Researcher: The target is a YCII-related domain-containing protein from the Terrabacteria group, possibly just one domain of it.

Target sequence: MRFMMMTTNDPNQPMTPPSPEMYAEMGKLIEEMTKAGVLLATGGLSPTPIRVKSSGGKLTVTDGPFTEAKEGVVGFALIEAKSKEEALEFSKRFWQVAGDGQGNIYEVFGP

The starting minibinder, 65 residues long: PNAAEAINFLLSLFMRLLSGKERSEFLKEYEKFARDRGVDEDKMSFKEAAEFAPEYVEHFLKLRS

Co-folded model of the target and the binder:
């Protein structure tokens, strides 16, 4: 089973810069998950998305950021897991390292 | 993924705490910082990526203070 995991911004969260120790632990977790075939893809997302709307054969293209959206996706990971429960365990390990924050997990349909 | 993809994710861990404008500035300054240091992300290890990311975050914070 595959899961798309996304982190979102939290403009109300007090800003505490992540420590070098957090980054070191996260690097180890990323390496472990990559070598295990669990982490399939990862990255950060630009704060200026391009919105594309197709309506009635007409294409409209607008640039972000979009102020009506309270939460934007900032980072992502595509995970291979045996079950939803295992995917949640990977998410728990991530947040234990990253600290306070939020994100969404989507099961990817199919193979 | 490789270390270059890992660096981008690691940077995002701080970016989620920034406003949209600050995130744009953060990414723009990162490109300069990495270029000025001659960084080849394709040759980095995961450990080196985990060391480089906080080095840049500290640099960015000094620019903003």
């Amino acid at each position: 089973m595959r899961f798309m995991m996304m982190t979102t911004n939290d403009p109300n969260q007090p800003m505490t810069p992540p420590s070098p120790e957090m980054y070191a632990e996260m690097g180890k977790l990323i390496e472990e998950m990559t070598k295990a075939g669990v982490l399939l893809a990862t990255g950060g997302l630009s704060p200026t998305p391009i919105r594309v709307k197709s309506s009635g054969g007409k294409l409209t293209v607008t640039d972000g950021p979009f102020t009506e959206a309270k939460e934007g996706v900032v980072g992502f990971a595509l995970i291979e897991a045996k079950s939803k429960e295992e995917a949640l365990e990977f998410s728990k390990r991530f947040w234990q390292v990253a600290g306070d924050g939020q994100g969404n997990i989507y099961e990817v349909f199919g193979p | 993924p490789n270390a270059a993809e890992a660096i981008n994710f690691l940077l995002s861990l701080f970016m989620r705490l920034l406003s949209g404008k600050e995130r744009s500035e953060f990414l723009k300054e990162y490109e300069k910082f990495a270029r000025d240091r001659g960084v080849d992300e394709d040759k980095m290890s995961f450990k080196e990526a985990a060391e480089f990311a906080p080095e840049y975050v500290e640099h960015f914070l000094k620019l903003r203070s």

Where does it sit?

Modeller: Its first helix lies between a target helix bearing Y23, M26 and I30 and strands bearing T42, G43 and V74. Its third helix also meets Y23. All structures and outcomes here are computed predictions, untested by experiment. Names like Y23 mean target residues unless marked as the binder's.

Researcher: What comes of N to A at position 8 with L to M at position 10?

Modeller: In the first helix, binder N8 rests on G43, and binder L10 on Y23, M26 and I30. Predicted binding is essentially unchanged, so the start remains the current lead. Both replacements keep those contacts, and flexible methionine probably fills leucine's space.

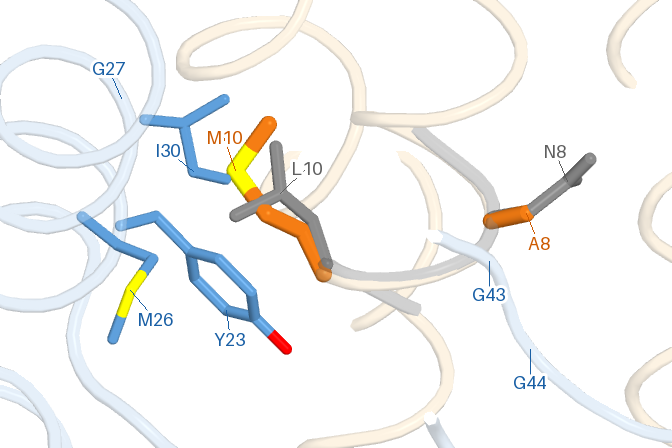
Binder L to M at position 10 and N to A at position 8, old side chains gray and new orange, with target Y23, M26, I30 and G43 in blue. The close-ups each come from a single predicted structure, whose polar contacts are dashed; the description keeps to bonds found in a majority of the models.

Researcher: And E to Y at position 5 with L to I at position 10?

Modeller: The glutamate, also in the first helix, grazes T42 and G43, while the leucine spans Y23, M26 and I30. Predicted binding is greatly reduced. Tyrosine meets T42, but isoleucine loses M26, perhaps because it branches too near the backbone.

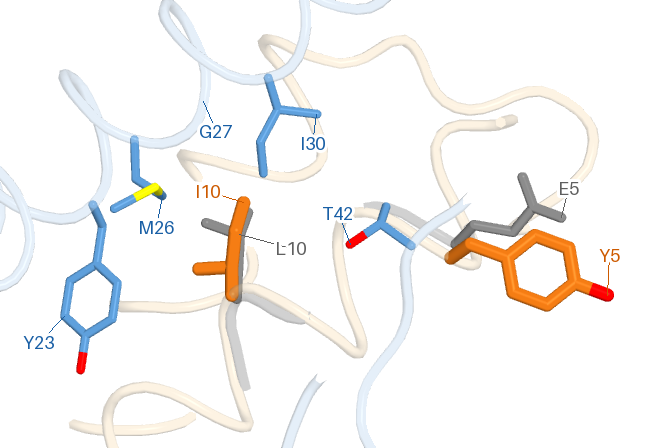
L to I at position 10 and E to Y at position 5, with target M26 and T42.

Researcher: What about L to W at position 13 with M to L at position 15?

Modeller: Further along that helix, binder L13 nestles against M22, M26 and F94, and binder M15 skims L45 and V74. The pair is predicted to diminish binding sharply. Position 15 stays peripheral, while tryptophan gains neighbours including W95 but loses M26. It may be too bulky to seat well.

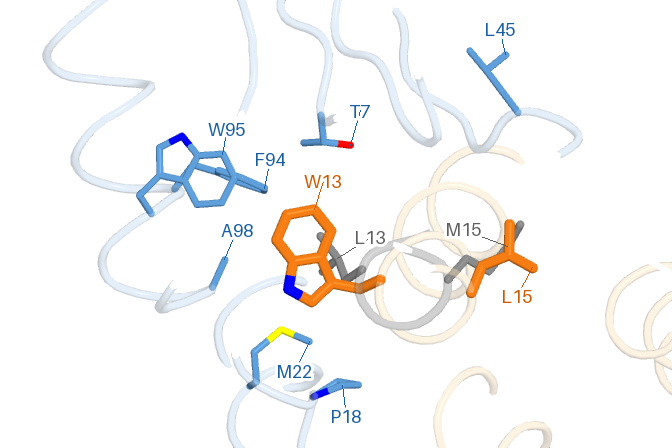
L to W at position 13 and M to L at position 15, with target M22, L45 and W95.

Researcher: Take A to N at position 6 with L to V at position 10.

Modeller: The alanine lightly touches I30 and T42, beside leucine's patch on the target helix. Predicted binding is greatly reduced, and no reliable bound arrangement emerges. Valine may be too short, and both replacements generally suit helices less well.

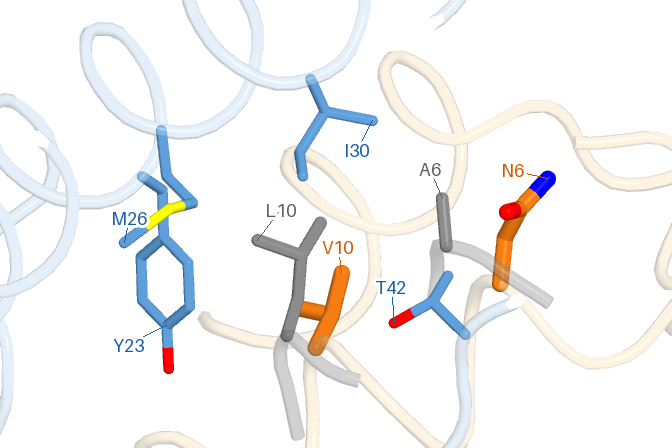
L to V at position 10 and A to N at position 6, with target M26, I30 and T42.

Researcher: How about L to D at position 10 with R to Y at position 23?

Modeller: The leucine covers that same patch, and the arginine, in the second helix, lies against N9 and P47. This candidate is predicted to diminish binding severely, and its placement is uncertain. Burying aspartate's charge among hydrophobic residues is a plausible cause.

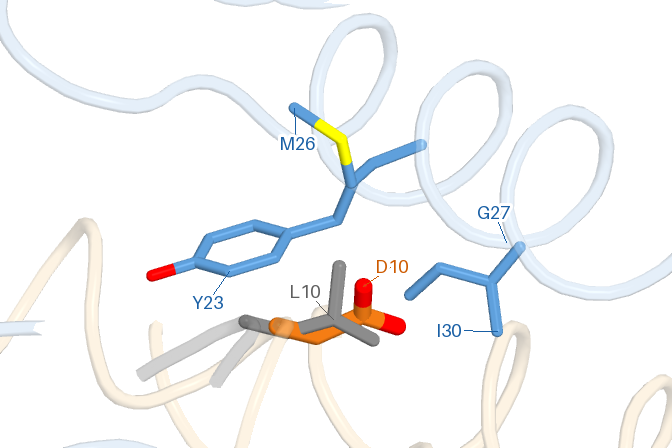
L to D at position 10, with target Y23, M26 and I30.

Researcher: And P to G at position 1 with E to D at position 5?

Modeller: The terminal proline touches T34, L39 and T42, whereas the glutamate hardly reaches the target. Predicted binding is reduced. Aspartate meets T42, but glycine makes no lasting contact, suggesting that proline's ring supplies useful packing.

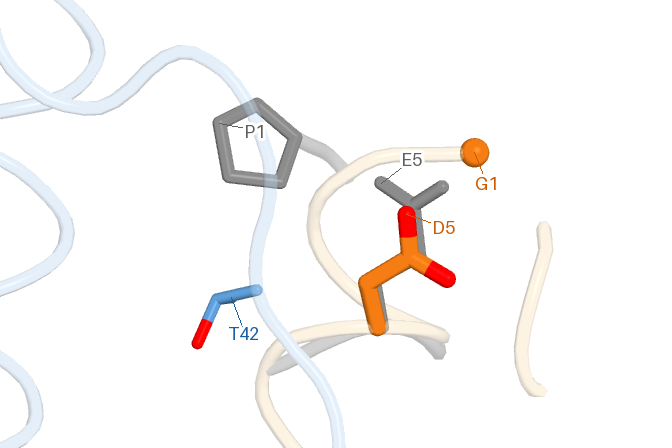
P to G at position 1 and E to D at position 5 near target T42, with the old binder overlaid on the new pose.

Researcher: What of N to S at position 8 with P to R at position 54?

Modeller: The asparagine sits on G43, and the proline, in the third helix, on P20 and Y23. Predicted binding is improved, making this the current lead. Those contacts persist, and serine adds a hydrogen bond to the G44 backbone. That bond could help, as could removing a proline from a helix.

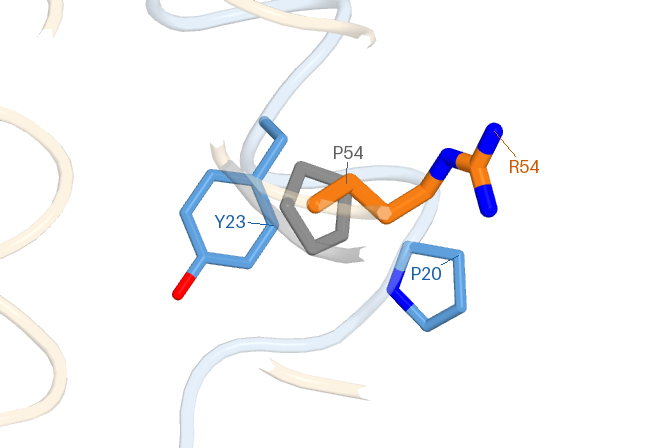
P to R at position 54, with target P20 and Y23.

Researcher: From there, P to N at position 1 with F to S at position 9?

Modeller: The proline meets T34, L39 and T42, and binder F9 reaches from the first helix to T42, G43, G75, F76 and F94. The pair is predicted to diminish binding. Asparagine keeps only T34, while serine hydrogen-bonds to T42 but loses G75, F76 and F94. The polar gain apparently cannot repay the lost packing.

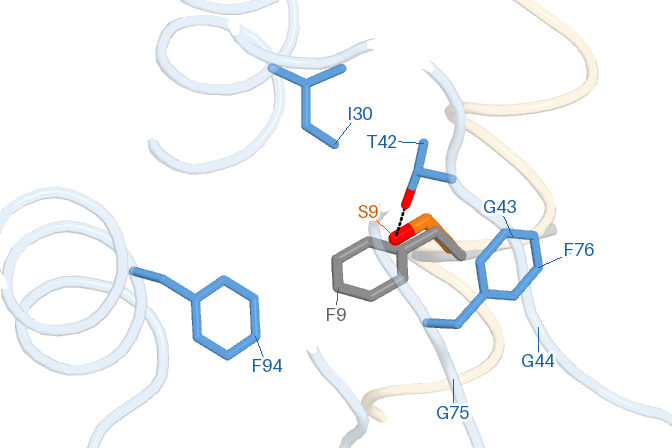
F to S at position 9, with target T42, F76 and F94.

Researcher: What about L to F at position 13 with A to S at position 53?

Modeller: The leucine contacts M22, M26 and F94, and the third-helix alanine contacts Y23. Predicted binding is about unchanged, and neither is kept. Serine stays on Y23, while phenylalanine holds both methionines and trades F94 for A98, seemingly an even exchange.

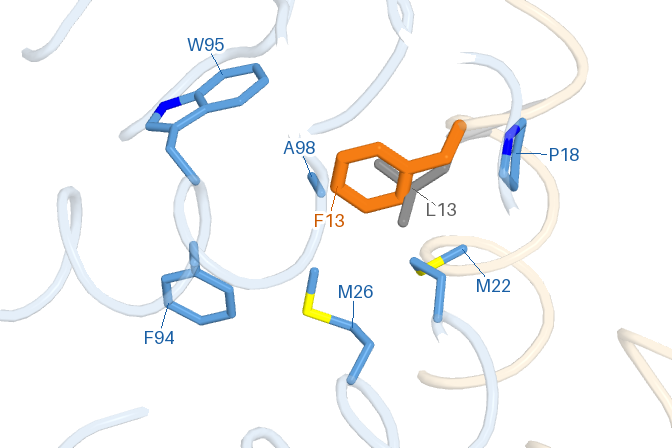
L to F at position 13, with target M22, M26, F94 and A98.

Researcher: And P to T at position 1 with R to H at position 16?

Modeller: The proline lies on T34, L39 and T42, and the arginine, late in the first helix, on target M15 and V74. The current lead stays, with predicted binding practically unchanged. Threonine preserves proline's contacts, so the ring seems dispensable. Histidine adds packing on T7 and T8 and a hydrogen bond to T7, without evident benefit.

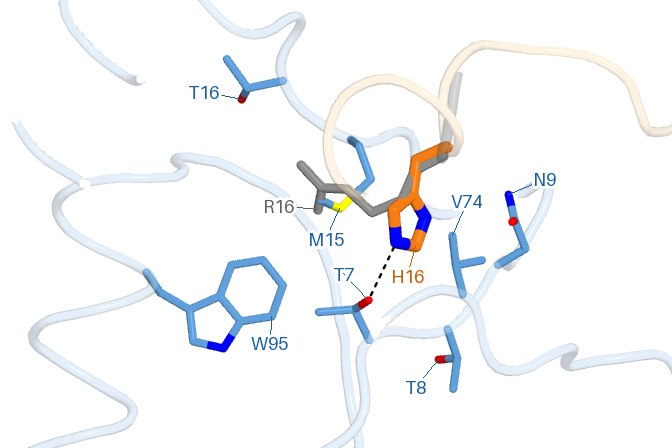
R to H at position 16, with target T7, M15 and V74.

Researcher: Consider F to R at position 9 with L to I at position 13.

Modeller: Both original residues touch F94, the phenylalanine also covering the strands and the leucine M22 and M26. Predicted binding is greatly reduced. There is no dependable structure to interpret, but charged arginine probably suits phenylalanine's nonpolar pocket poorly.

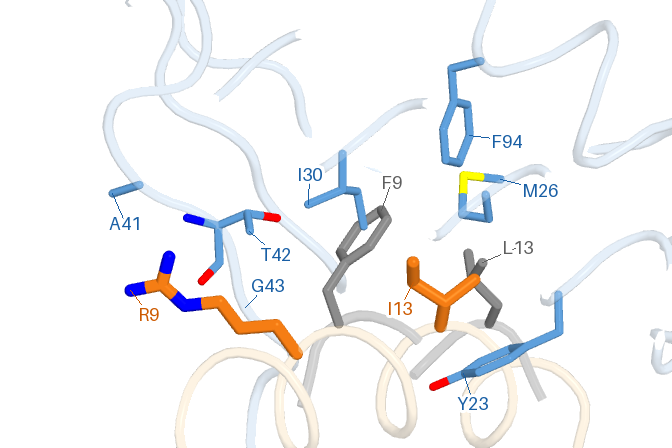
F to R at position 9 and L to I at position 13, with target M26, T42 and F94.

Researcher: How do M to Q at position 15 and E to D at position 58 fare?

Modeller: The methionine only brushes L45, P47 and V74, as the third-helix glutamate does P20. Predicted binding is roughly unchanged, so neither carries forward. Glutamine skims N9 and V74 and aspartate has no stable partner, suggesting both positions are marginal.

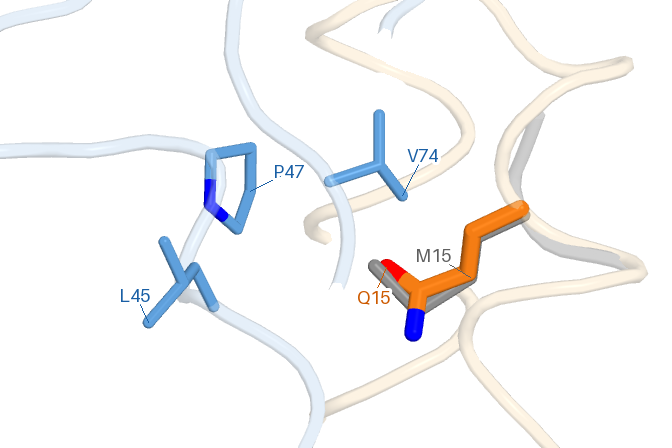
M to Q at position 15, with target L45, P47 and V74.

Researcher: And A to V at position 53 with V to Q at position 57?

Modeller: Both face Y23 from the third helix, the alanine in contact and the valine scarcely so. The pair is predicted to boost binding and joins the current lead. Both new residues touch Y23, and glutamine hydrogen-bonds to it and to the P18 backbone. Longer reach may explain the gain, though neither replacement is tried alone.

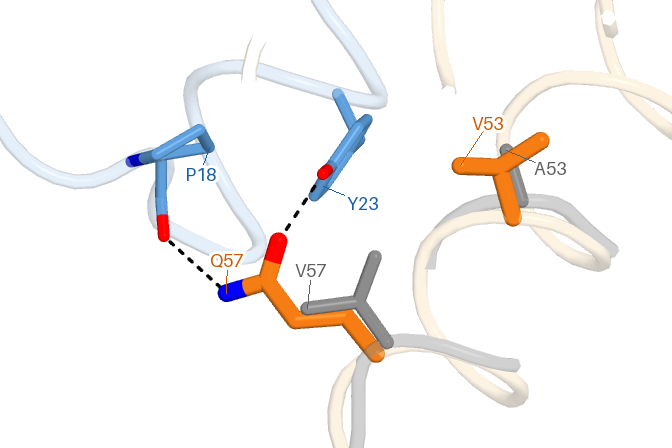
V to Q at position 57 and A to V at position 53, with target P18 and Y23.

Researcher: What follows from R to D at position 16 with Q to R at position 57?

Modeller: The original arginine lies on target M15 and V74, and the glutamine bridges P18 and Y23. Predicted binding is sharply reduced. Position 57 loses its hydrogen bond to Y23, and binder L10 loses Y23 contact. Aspartate keeps its neighbours, but nearby D100 may repel it. Either replacement could be responsible.

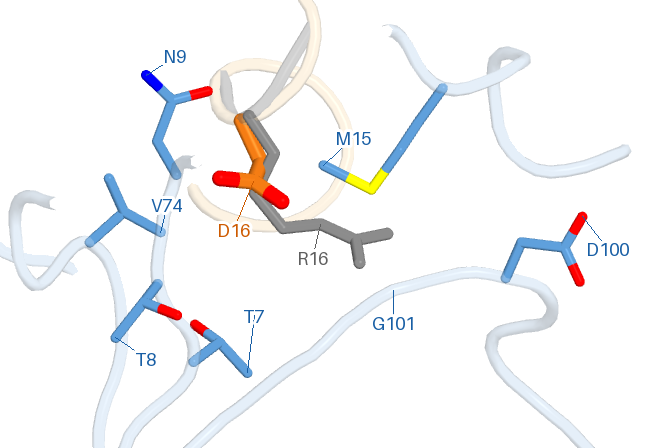
R to D at position 16, with target M15, V74 and D100.

Researcher: What about E to L at position 5 with L to I at position 10?

Modeller: The glutamate now rests on T42, and the leucine on Y23, M26 and I30. This candidate is predicted to diminish binding greatly. T42 contact survives, but isoleucine again misses M26. Shape seems to matter, although both isoleucine candidates also remove the glutamate.

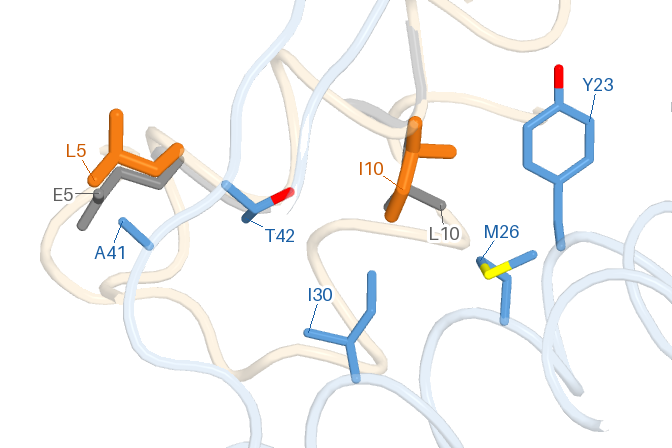
L to I at position 10 and E to L at position 5, with target M26 and T42.

Researcher: And F to N at position 9 with A to W at position 50?

Modeller: The phenylalanine fills the space by F76 and F94, while the third-helix alanine just reaches Y23 and G27. Predicted binding is severely reduced, with no trustworthy placement. Lost aromatic packing, crowding by tryptophan or both could explain it.

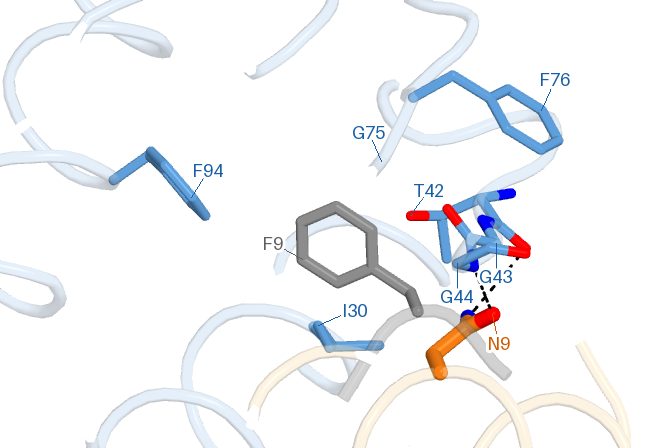
F to N at position 9, with target G43, F76 and F94.

Researcher: Take E to F at position 5 with L to V at position 10.

Modeller: These start on T42 and on the Y23, M26 and I30 patch, respectively. Predicted binding is greatly reduced. Phenylalanine keeps T42, but valine retains only Y23, probably lacking the length to span the patch.

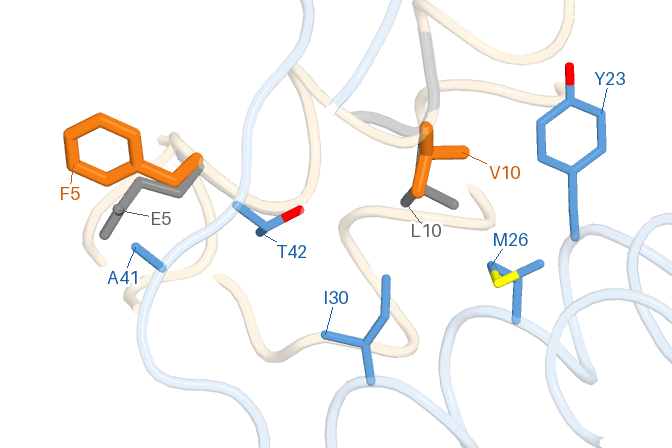
L to V at position 10 and E to F at position 5, with target Y23, M26, I30 and T42.

Researcher: How about R to S at position 54 with Q to M at position 57?

Modeller: The arginine touches P20 and Y23, and the glutamine hydrogen-bonds to P18 and Y23. Predicted binding is nearly unchanged, and the current lead stands. Serine keeps Y23, while methionine lies along P18, S19 and Y23, so packing can apparently substitute for those bonds.

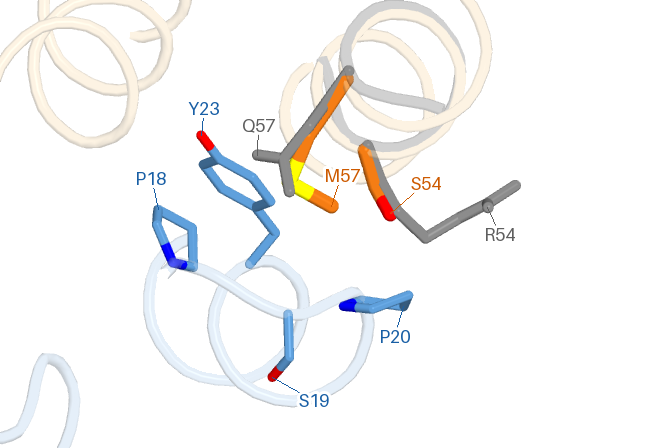
Q to M at position 57 and R to S at position 54, with target P18, S19 and Y23.

Researcher: And F to I at both positions 9 and 14?

Modeller: Binder F9 spans the strands and F94, and binder F14, in the same helix, rests on P18. The pair is predicted to diminish binding. Position 9 loses F76 and F94, and position 14 only grazes P18 and Y23. Isoleucine seems unable to match the rings' reach.

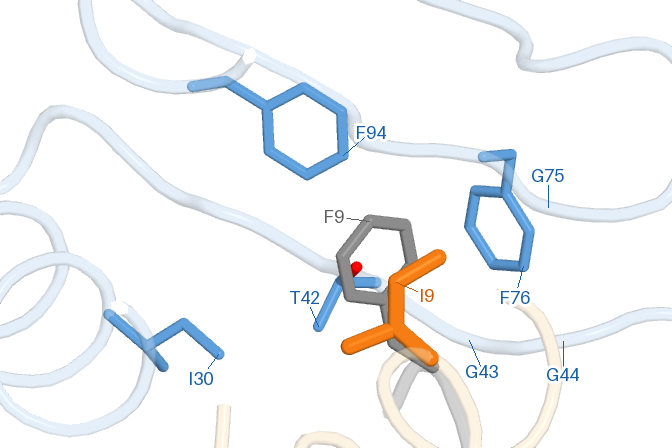
F to I at position 9, with target G75, F76 and F94.

Researcher: Which design is best overall?

Modeller: The one combining N to S at position 8, A to V at position 53, P to R at position 54 and V to Q at position 57. Its predicted binding is greatly improved over the start, with a confidently modelled interface.

Final sequence: PNAAEAISFLLSLFMRLLSGKERSEFLKEYEKFARDRGVDEDKMSFKEAAEFVREYQEHFLKLRS

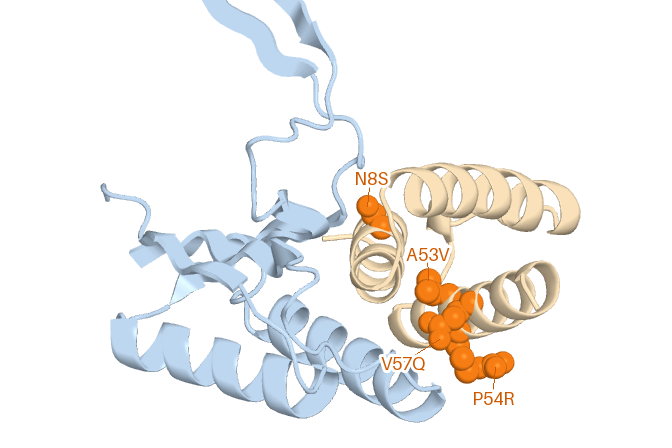
The final complex, target pale blue and binder pale orange, with side chains that differ from the start as orange spheres.

Researcher: So what does this target want?

Modeller: The predictions favor a hydrophobic face on the binder's first helix: phenylalanine at position 9 reaching F76 and F94, leucine or methionine at 10 reaching M26, and leucine or phenylalanine at 13. Around it, they favor proline or threonine at 1, serine at 8 beside the G44 backbone, and arginine or histidine at 16. On the third helix, they favor covering Y23 with valine at 53, arginine or serine at 54, and glutamine or methionine at 57.

Because replacements come in pairs, each preference is an inference. With that caution, the predictions argue against smaller or charged residues at 9, isoleucine, valine or aspartate at 10, tryptophan at 13, and aspartate at 16 combined with arginine at 57.